Side-chain replacements in a minibinder against a Xanthomonas oryzae protein

The target is a TIGR02391 family protein from Xanthomonas oryzae.

Target sequence: QTWGDVDRIMLGYLAHLHPYIANGCTKLFADEHYAQAVEESAKAVFQYLREASGLTLDGATLGQQAFSLKVPILAFSDLSDETKRNEQLGFMEMLAAYAKGVRNPLAHTHGKLEKAQKAFEYLCMASLFCRRIDDASPKPAGATNPQGL

Starting binder sequence: QKISPDQRDALVKLFFKQEGLSEKDLKDFKKASKGPRKKFRKFLAKLFKKIIKRLTPEQAEATLKFLELVAAHGDPVFVNMLEVYQAVLAEAQ

Structure prediction before any mutation:
Amino acid sequence: QTWGDVDRIMLGYLAHLHPYIANGCTKLFADEHYAQAVEESAKAVFQYLREASGLTLDGATLGQQAFSLKVPILAFSDLSDETKRNEQLGFMEMLAAYAKGVRNPLAHTHGKLEKAQKAFEYLCMASLFCRRIDDASPKPAGATNPQGL
Amino acid sequence: QKISPDQRDALVKLFFKQEGLSEKDLKDFKKASKGPRKKFRKFLAKLFKKIIKRLTPEQAEATLKFLELVAAHGDPVFVNMLEVYQAVLAEAQ
């Protein structure tokens, strides 16, 4: 049975995911290894963050260190006001939740993800995380967050 | 940003599964895509005529959008597929 019109368009959008996700996960998706594709995409997000930050940590700890409000390595802004600081804190918390809610369960349950649509949505989530990491700017080593400096 | 050969091959496989084409059709496609451009485009025209006659107008439009999206990065295989599909679709209308 052929897929619906939405699925045809959805499949084309695989070519437009962040390259770090698309290059690593499109074959698994095409081979209908959906849980593996999503698991690899989640692992790729944290590998991309390691490369961007220079840290050798993993998961939630990696996100917390990279986007720390106290000693940030990566930052979305000068962190000079509450809105800017909340943006960074929120992203750090989203990464932590992503590690707990997506990456870790798929690694431990051997992936009971049977639907292409949901797998595609998870790949989009991974892609968005990578694009947000691209939005962040490196901070000099040893810099502190001076709250408005 | 250019797509990799592996990504291209995966997207082609998805297209063939989406359109209900056989593994033999996929093997023939891969062989034709490595050959002369004119022969590849003749192969594509024959393939797309087979596909289009079993698609609704809505499905044919969705296939066009798929090809537009995957061809956007300039990959020669997908650009050829898009151009030939557009021509065949226009003739069918």
């Amino acid at each position: 049975q052929t897929w619906g019109d939405v699925d045809r368009i959805m499949l084309g959008y695989l070519a437009h995911l962040h390259p770090y996700i698309a290059n690593g996960c499109t074959k698994l998706f095409a081979d209908e290894h959906y849980a593996q594709a999503v698991e690899e995409s989640a692992k790729a997000v944290f590998q991309y963050l390691r490369e961007a930050s220079g840290l050798t940590l993993d998961g939630a700890t990696l996100g917390q260190q990279a986007f720390s409000l106290k000693v940030p390595i990566l930052a979305f802004s000068d962190l000079s006001d509450e809105t800017k600081r909340n943006e960074q804190l929120g992203f750090m918390e989203m990464l932590a939740a992503y590690a707990k809610g997506v990456r870790n369960p798929l690694a431990h349950t051997h992936g009971k993800l049977e639907k292409a649509q949901k797998a595609f949505e998870y790949l989009c989530m991974a892609s968005l995380f990578c694009r947000r990491i691209d939005d962040a700017s490196p901070k000099p080593a040893g810099a502190t967050n001076p709250q408005g400096l | 940003q250019k797509i990799s050969p592996d990504q291209r091959d995966a997207l082609v496989k998805l297209f063939f599964k989406q359109e209900g084409l056989s593994e033999k059709d996929l093997k023939d496609f891969k062989k034709a895509s490595k050959g002369p451009r004119k022969k590849f485009r003749k192969f594509l025209a024959k393939l797309f005529k087979k596909i289009i006659k079993r698609l609704t107008p809505e499905q044919a439009e969705a296939t066009l959008k798929f090809l537009e999206l995957v061809a956007a990065h300039g990959d020669p295989v997908f650009v050829n597929m898009l151009e030939v599909y557009q021509a065949v679709l226009a003739e069918a209308q």

All structures and outcomes described here are computed predictions, and none has been confirmed by experiment.

The first trial changes Gln1 to Leu and Glu19 to Ala in the binder, which is expected to lower affinity for the target. Gln1, in the opening loop, rests against target Pro19, and Glu19, in helix 1, forms a salt bridge with target Arg8. Neither new residue keeps a steady contact. Losing the charge pair is a plausible cause, though the two replacements are not separated. The starting design remains the baseline.

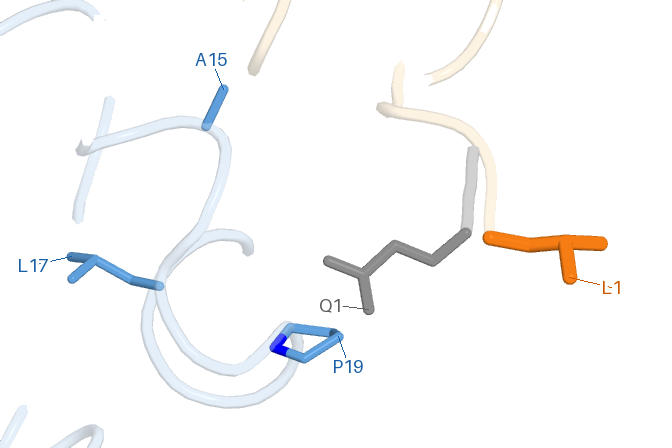
Binder Gln1 to Leu near target Ala15, Leu17 and Pro19, with the old side chain gray, the new one orange and target residues blue. Only one of the repeated predictions is pictured each time, with dashes for its possible hydrogen bonds; the text goes by what most predictions agree on, which may be fewer bonds.

The predicted affinity of a variant with Gln7 to Arg and Ala62 to Asn comes out about even with the baseline. In helix 1, Arg7 trades contact with target Thr26 for Ala22, Asn23 and a hydrogen bond to the Ala15 backbone. In helix 4, Asn62 stays against target Arg8 and Ile9 but loses Asp5. Gains and losses may cancel, and neither replacement is kept.

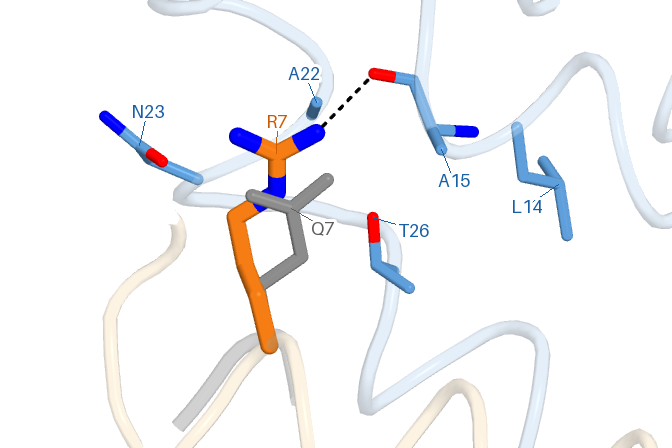
Binder Gln7 to Arg, with target Ala15, Ala22, Asn23 and Thr26.

With Gln1 to Trp and Gln18 to Tyr, modelled binding appears essentially unaffected. Trp1 spreads from target Pro19 onto Ala15, Ala22 and Asn23, while Tyr18, in helix 1, adds target Asp7 to its contacts with Arg8 and Leu11. The rings cover more surface to no evident benefit, so the baseline stands.

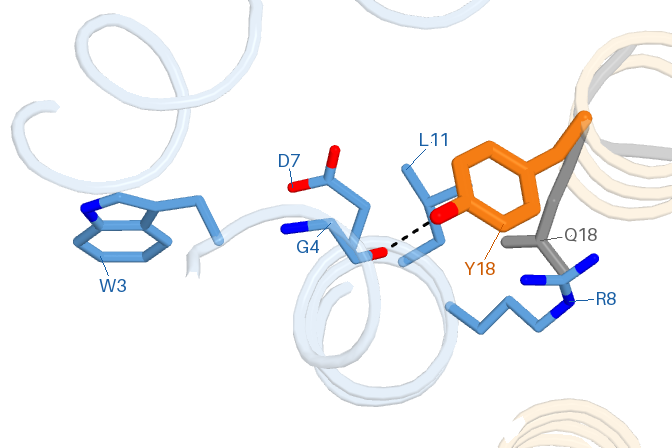
Binder Gln18 to Tyr, with target Asp7, Arg8 and Leu11.

Changing Thr63 to Glu and His73 to Leu is expected to weaken binding. Thr63, in helix 4, hydrogen bonds to target Arg8, which Glu63 only grazes despite its complementary charge. In the following loop, Leu73 lies against target Ala15 and His16 but cannot make the histidine's hydrogen bond to the Ala15 backbone. The lost hydrogen bonds probably matter, and the pair is dropped.

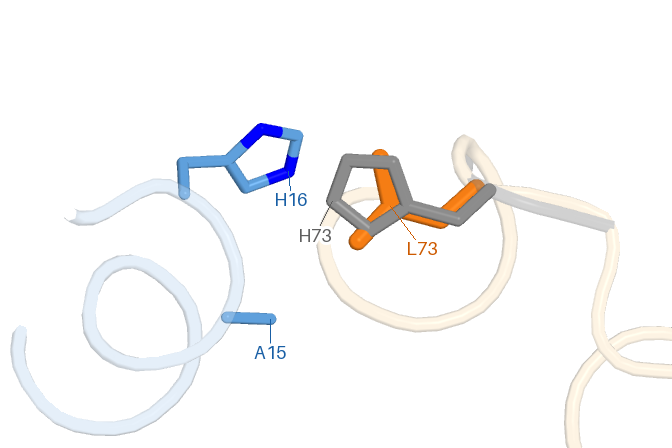
Binder His73 to Leu, with target Ala15 and His16.

A variant with Gln7 to Tyr and Val70 to Glu comes out far behind the baseline in predicted affinity. The complex cannot be modelled reliably, so there are no new contacts to interpret. Val70, in helix 4, sits at the edge of contact with target Gly12 and Ala15, which offer a carboxylate no charged partner. That mismatch or the bulk of Tyr7 could be responsible, and both are discarded.

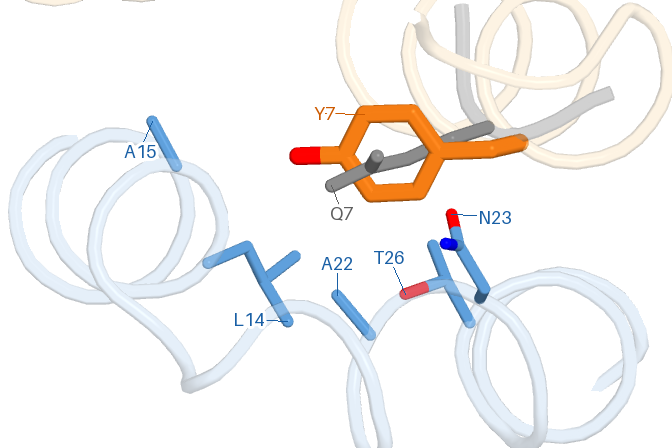
Binder Gln7 to Tyr, with target Ala15, Ala22, Asn23 and Thr26.

In the presence of Ser4 to Ala and Gln59 to Arg, predicted binding appears little changed. Loop position 4 only brushes target Asn23 with either side chain. In helix 4, Arg59 brings a positive charge close to target Arg8, where Gln59 makes a neutral contact. A new backbone hydrogen bond from binder Gln18 to that arginine may offset the repulsion. The baseline is unchanged.

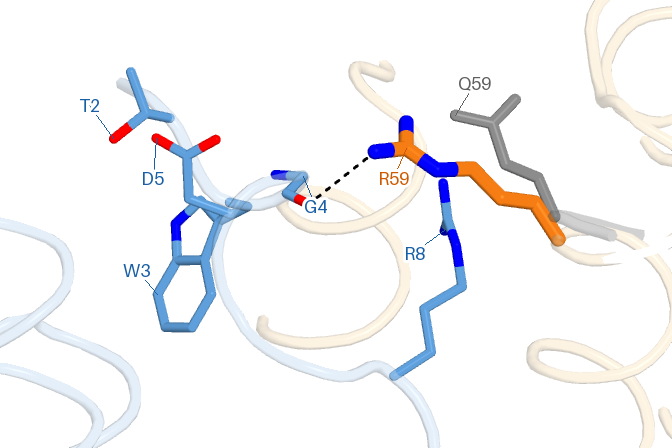
Binder Gln59 to Arg, with target Asp5 and Arg8.

Replacing Gln7 with Leu and Thr63 with Tyr is expected to reduce affinity. Leu7 touches target Ala22 as well as Thr26, and Tyr63 lies along target Arg8 while still hydrogen bonding to it. However, binder Leu11 loses target Thr26 and binder Phe66 loses Arg8, which suggests that the new side chains displace useful neighbors. Neither is retained.

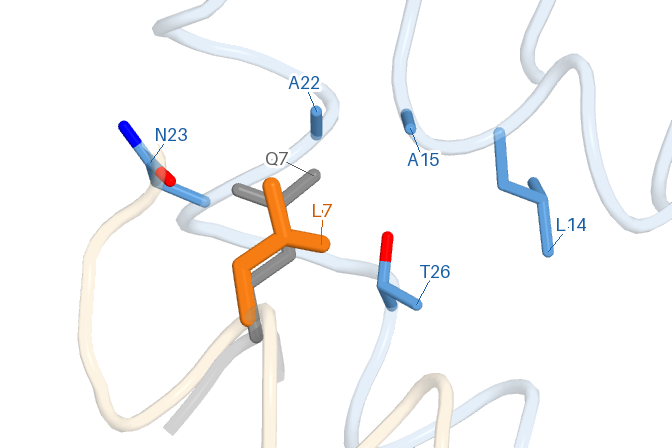
Binder Gln7 to Leu, with target Ala22 and Thr26.

The computed affinity with Thr63 to Trp and Leu69 to Ile comes out behind the baseline. Trp63 contacts target Arg8 without the threonine's hydrogen bond, and binder Phe66 again loses that arginine. In helix 4, Ile69 keeps the leucine's contacts with target Gly12, Tyr13 and His16, including a backbone hydrogen bond to His16. The visible disruption is greater around position 63, but isoleucine's different branching may also cost something. The pair is set aside.

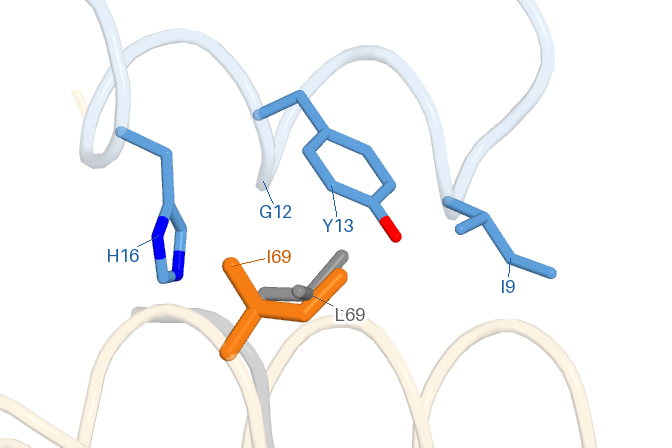
Binder Leu69 to Ile, with target Gly12, Tyr13 and His16.

With Gln59 to Glu and Val70 to Thr, modelled binding appears enhanced. Glu59 lies against target Arg8 as the glutamine does, now with an opposite charge. Thr70, like valine, hardly reaches target Gly12 and Ala15, while binder Leu11 gains contact with Ala15. Attraction to Arg8 is a reasonable explanation, although Thr70 may contribute. Both replacements enter the baseline.

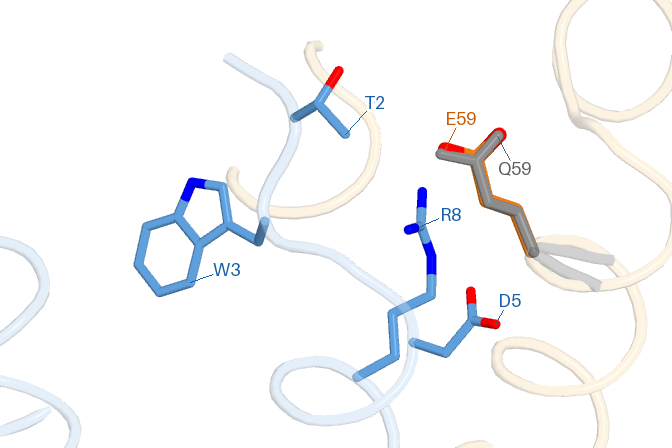
Binder Gln59 to Glu, with target Trp3, Asp5 and Arg8.

Changing Leu14 to Ile and Leu67 to Phe in the binder is expected to raise affinity. In helix 1, Ile14 keeps target Leu11 and Ala30 and exchanges Phe29 for Trp3, so its shape may suit this hydrophobic patch better. Position 67, in helix 4, has no lasting target contact with either residue, and any effect there is presumably indirect. Both are carried forward.

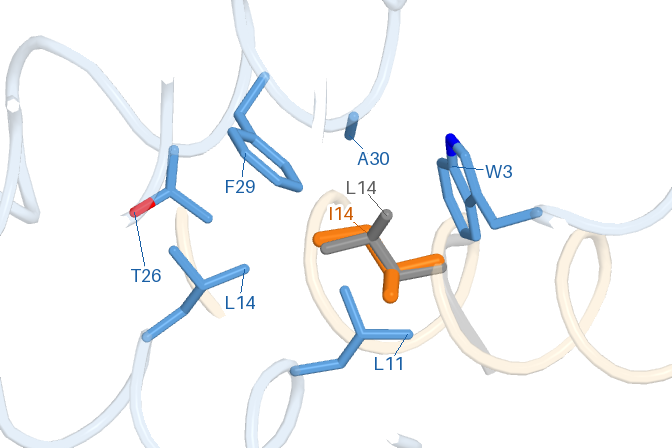
Binder Leu14 to Ile, with target Trp3, Leu11, Phe29 and Ala30.

A variant returning Ile14 to Leu and changing Leu69 to Gln falls far behind the baseline in predicted affinity. Binder Leu14 gives up target Trp3 and regains Phe29. Gln69 stays against target Gly12 and His16, but swaps packing against Tyr13 for a hydrogen bond to its backbone. A polar amide may be a poor substitute for leucine here, though the reversion could share the blame. The baseline keeps Ile14 and Leu69.

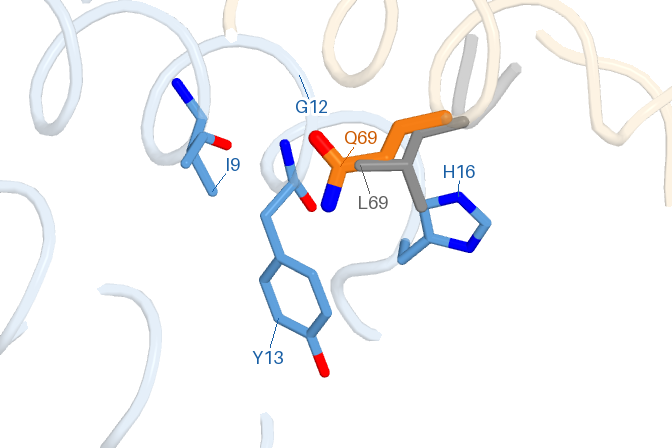
Binder Leu69 to Gln, with target Gly12, Tyr13 and His16.

In the presence of Arg37 to Lys and Ala87 to Glu, computed binding appears about the same. These positions, in helices 3 and 5, make no steady contact with the target before or after, which fits the result. Binder Gln1 slips away from target Pro19 without evident cost. Neither replacement is adopted.

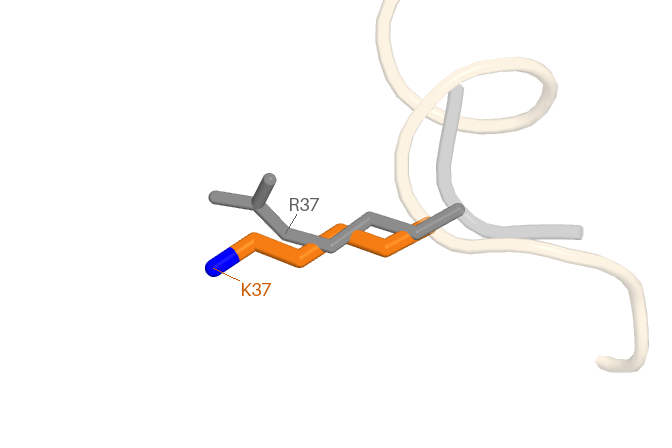
Binder Arg37 to Lys, with no target residue close enough to be drawn.

Combining Gln7 to Leu with Leu69 to Phe is expected to lower affinity. Phe69 keeps the leucine's contacts and also reaches target Ile9. Leu7 again touches target Ala22 and Thr26, and binder Leu11 again loses Thr26. That repetition casts suspicion on Leu7, but the ring at 69 may also fit poorly. The baseline stays as it is.

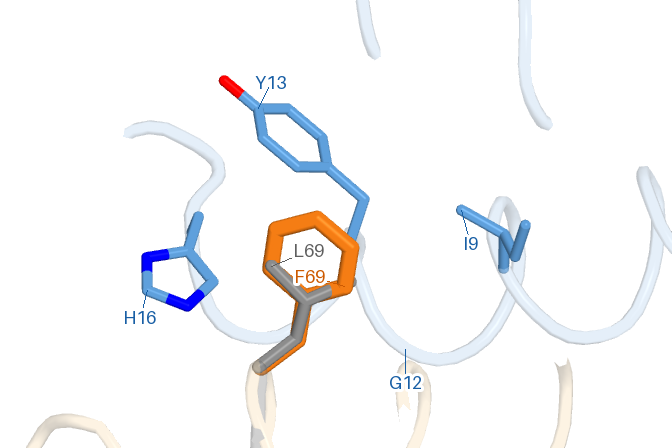
Binder Leu69 to Phe, with target Ile9, Gly12, Tyr13 and His16.

With Val12 to Ile and Gln18 to Met, predicted affinity comes out ahead of the baseline. Binder position 12, in helix 1, stays out of steady contact. Met18 meets the same target residues as glutamine, Arg8 and Leu11, and its flexible, nonpolar chain may better suit the leucine and the arginine's hydrocarbon stem. The gain comes despite the loss of a salt bridge that binder Glu59 makes with Arg8 in the baseline model. Both replacements are kept.

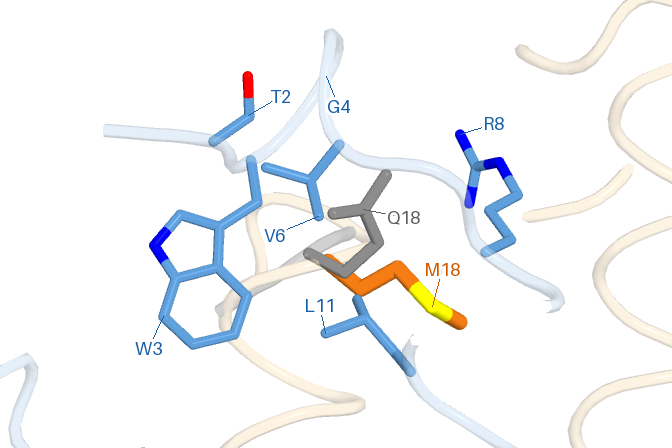
Binder Gln18 to Met, with target Trp3, Arg8 and Leu11.

With Ser4 to Glu and Leu69 to Arg, modelled binding appears greatly diminished. Glu4 makes fuller contact with target Asn23, and Arg69 keeps the leucine's contacts while adding a hydrogen bond to target Tyr13. Elsewhere, binder Ile14 and Lys17 lose target Trp3, which Met18 picks up. The contacts do not readily explain so large a drop, though confining a charge against target Gly12 and Tyr13 may be costly. The pair is rejected.

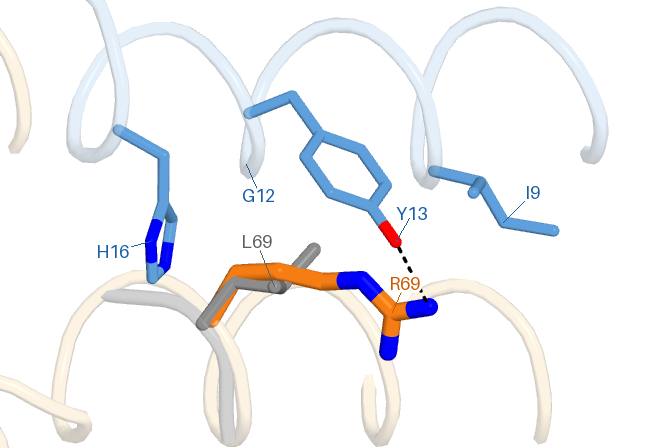
Binder Leu69 to Arg, with target Gly12, Tyr13 and His16.

Changing Glu19 to Arg and Glu59 to Lys is expected to lower affinity sharply. Both glutamates contact target Arg8, whereas their positive replacements form salt bridges with target Asp7 instead. Binder Ala62 also loses Arg8, and binder Lys65 loses target Ile9. Pairing with Asp7 apparently cannot make up for abandoning Arg8, and the glutamates stay.

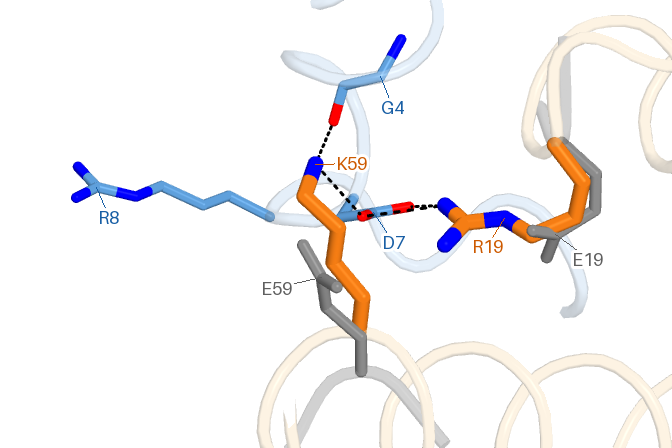
Binder Glu19 to Arg and Glu59 to Lys, with target Gly4, Asp7 and Arg8.

The best design overall carries Val12 to Ile, Leu14 to Ile, Gln18 to Met, Gln59 to Glu, Leu67 to Phe and Val70 to Thr. It is predicted to bind far better than the starting design, with a confidently modelled interface.

Final binder sequence: QKISPDQRDALIKIFFKMEGLSEKDLKDFKKASKGPRKKFRKFLAKLFKKIIKRLTPEEAEATLKFFELTAAHGDPVFVNMLEVYQAVLAEAQ

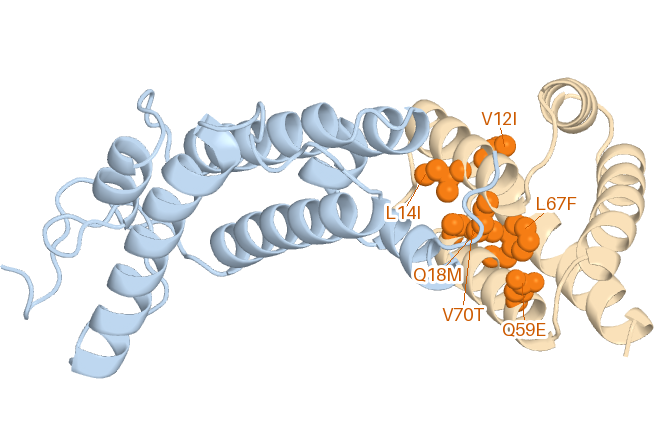
The whole final complex, with the target pale blue, the binder pale orange and side chains that differ from the start as orange spheres.

The predictions favor a binder that meets this target with helices 1 and 4, although replacements always come in pairs, so each single-position preference is an inference. Around target Arg8, they favor acidic residues at binder positions 19 and 59 and the small, hydrogen-bonding threonine of the start at 63. Target Trp3, Leu11 and Ala30 suit nonpolar side chains, with binder Ile14 across that patch and Met18 bridging Leu11 and Arg8. Binder Phe66 and Leu69 cover target Gly12, and leucine remains the preferred residue against Tyr13 and His16.

Polar contacts border this core. Binder Gln7 lies by target Thr26, and binder His73 hydrogen bonds to the Ala15 backbone. Binder Lys13 and Lys17, never varied, pair with target Asp31 and Glu32.

The predictions argue against making both 19 and 59 positive, and against large rings or glutamate at 63. They also disfavor variants with leucine or tyrosine at 7, glutamate at 70 and, especially, polar or charged residues at 69. Added contacts alone are a poor guide, since several variants gain them while predicted binding stays level or falls.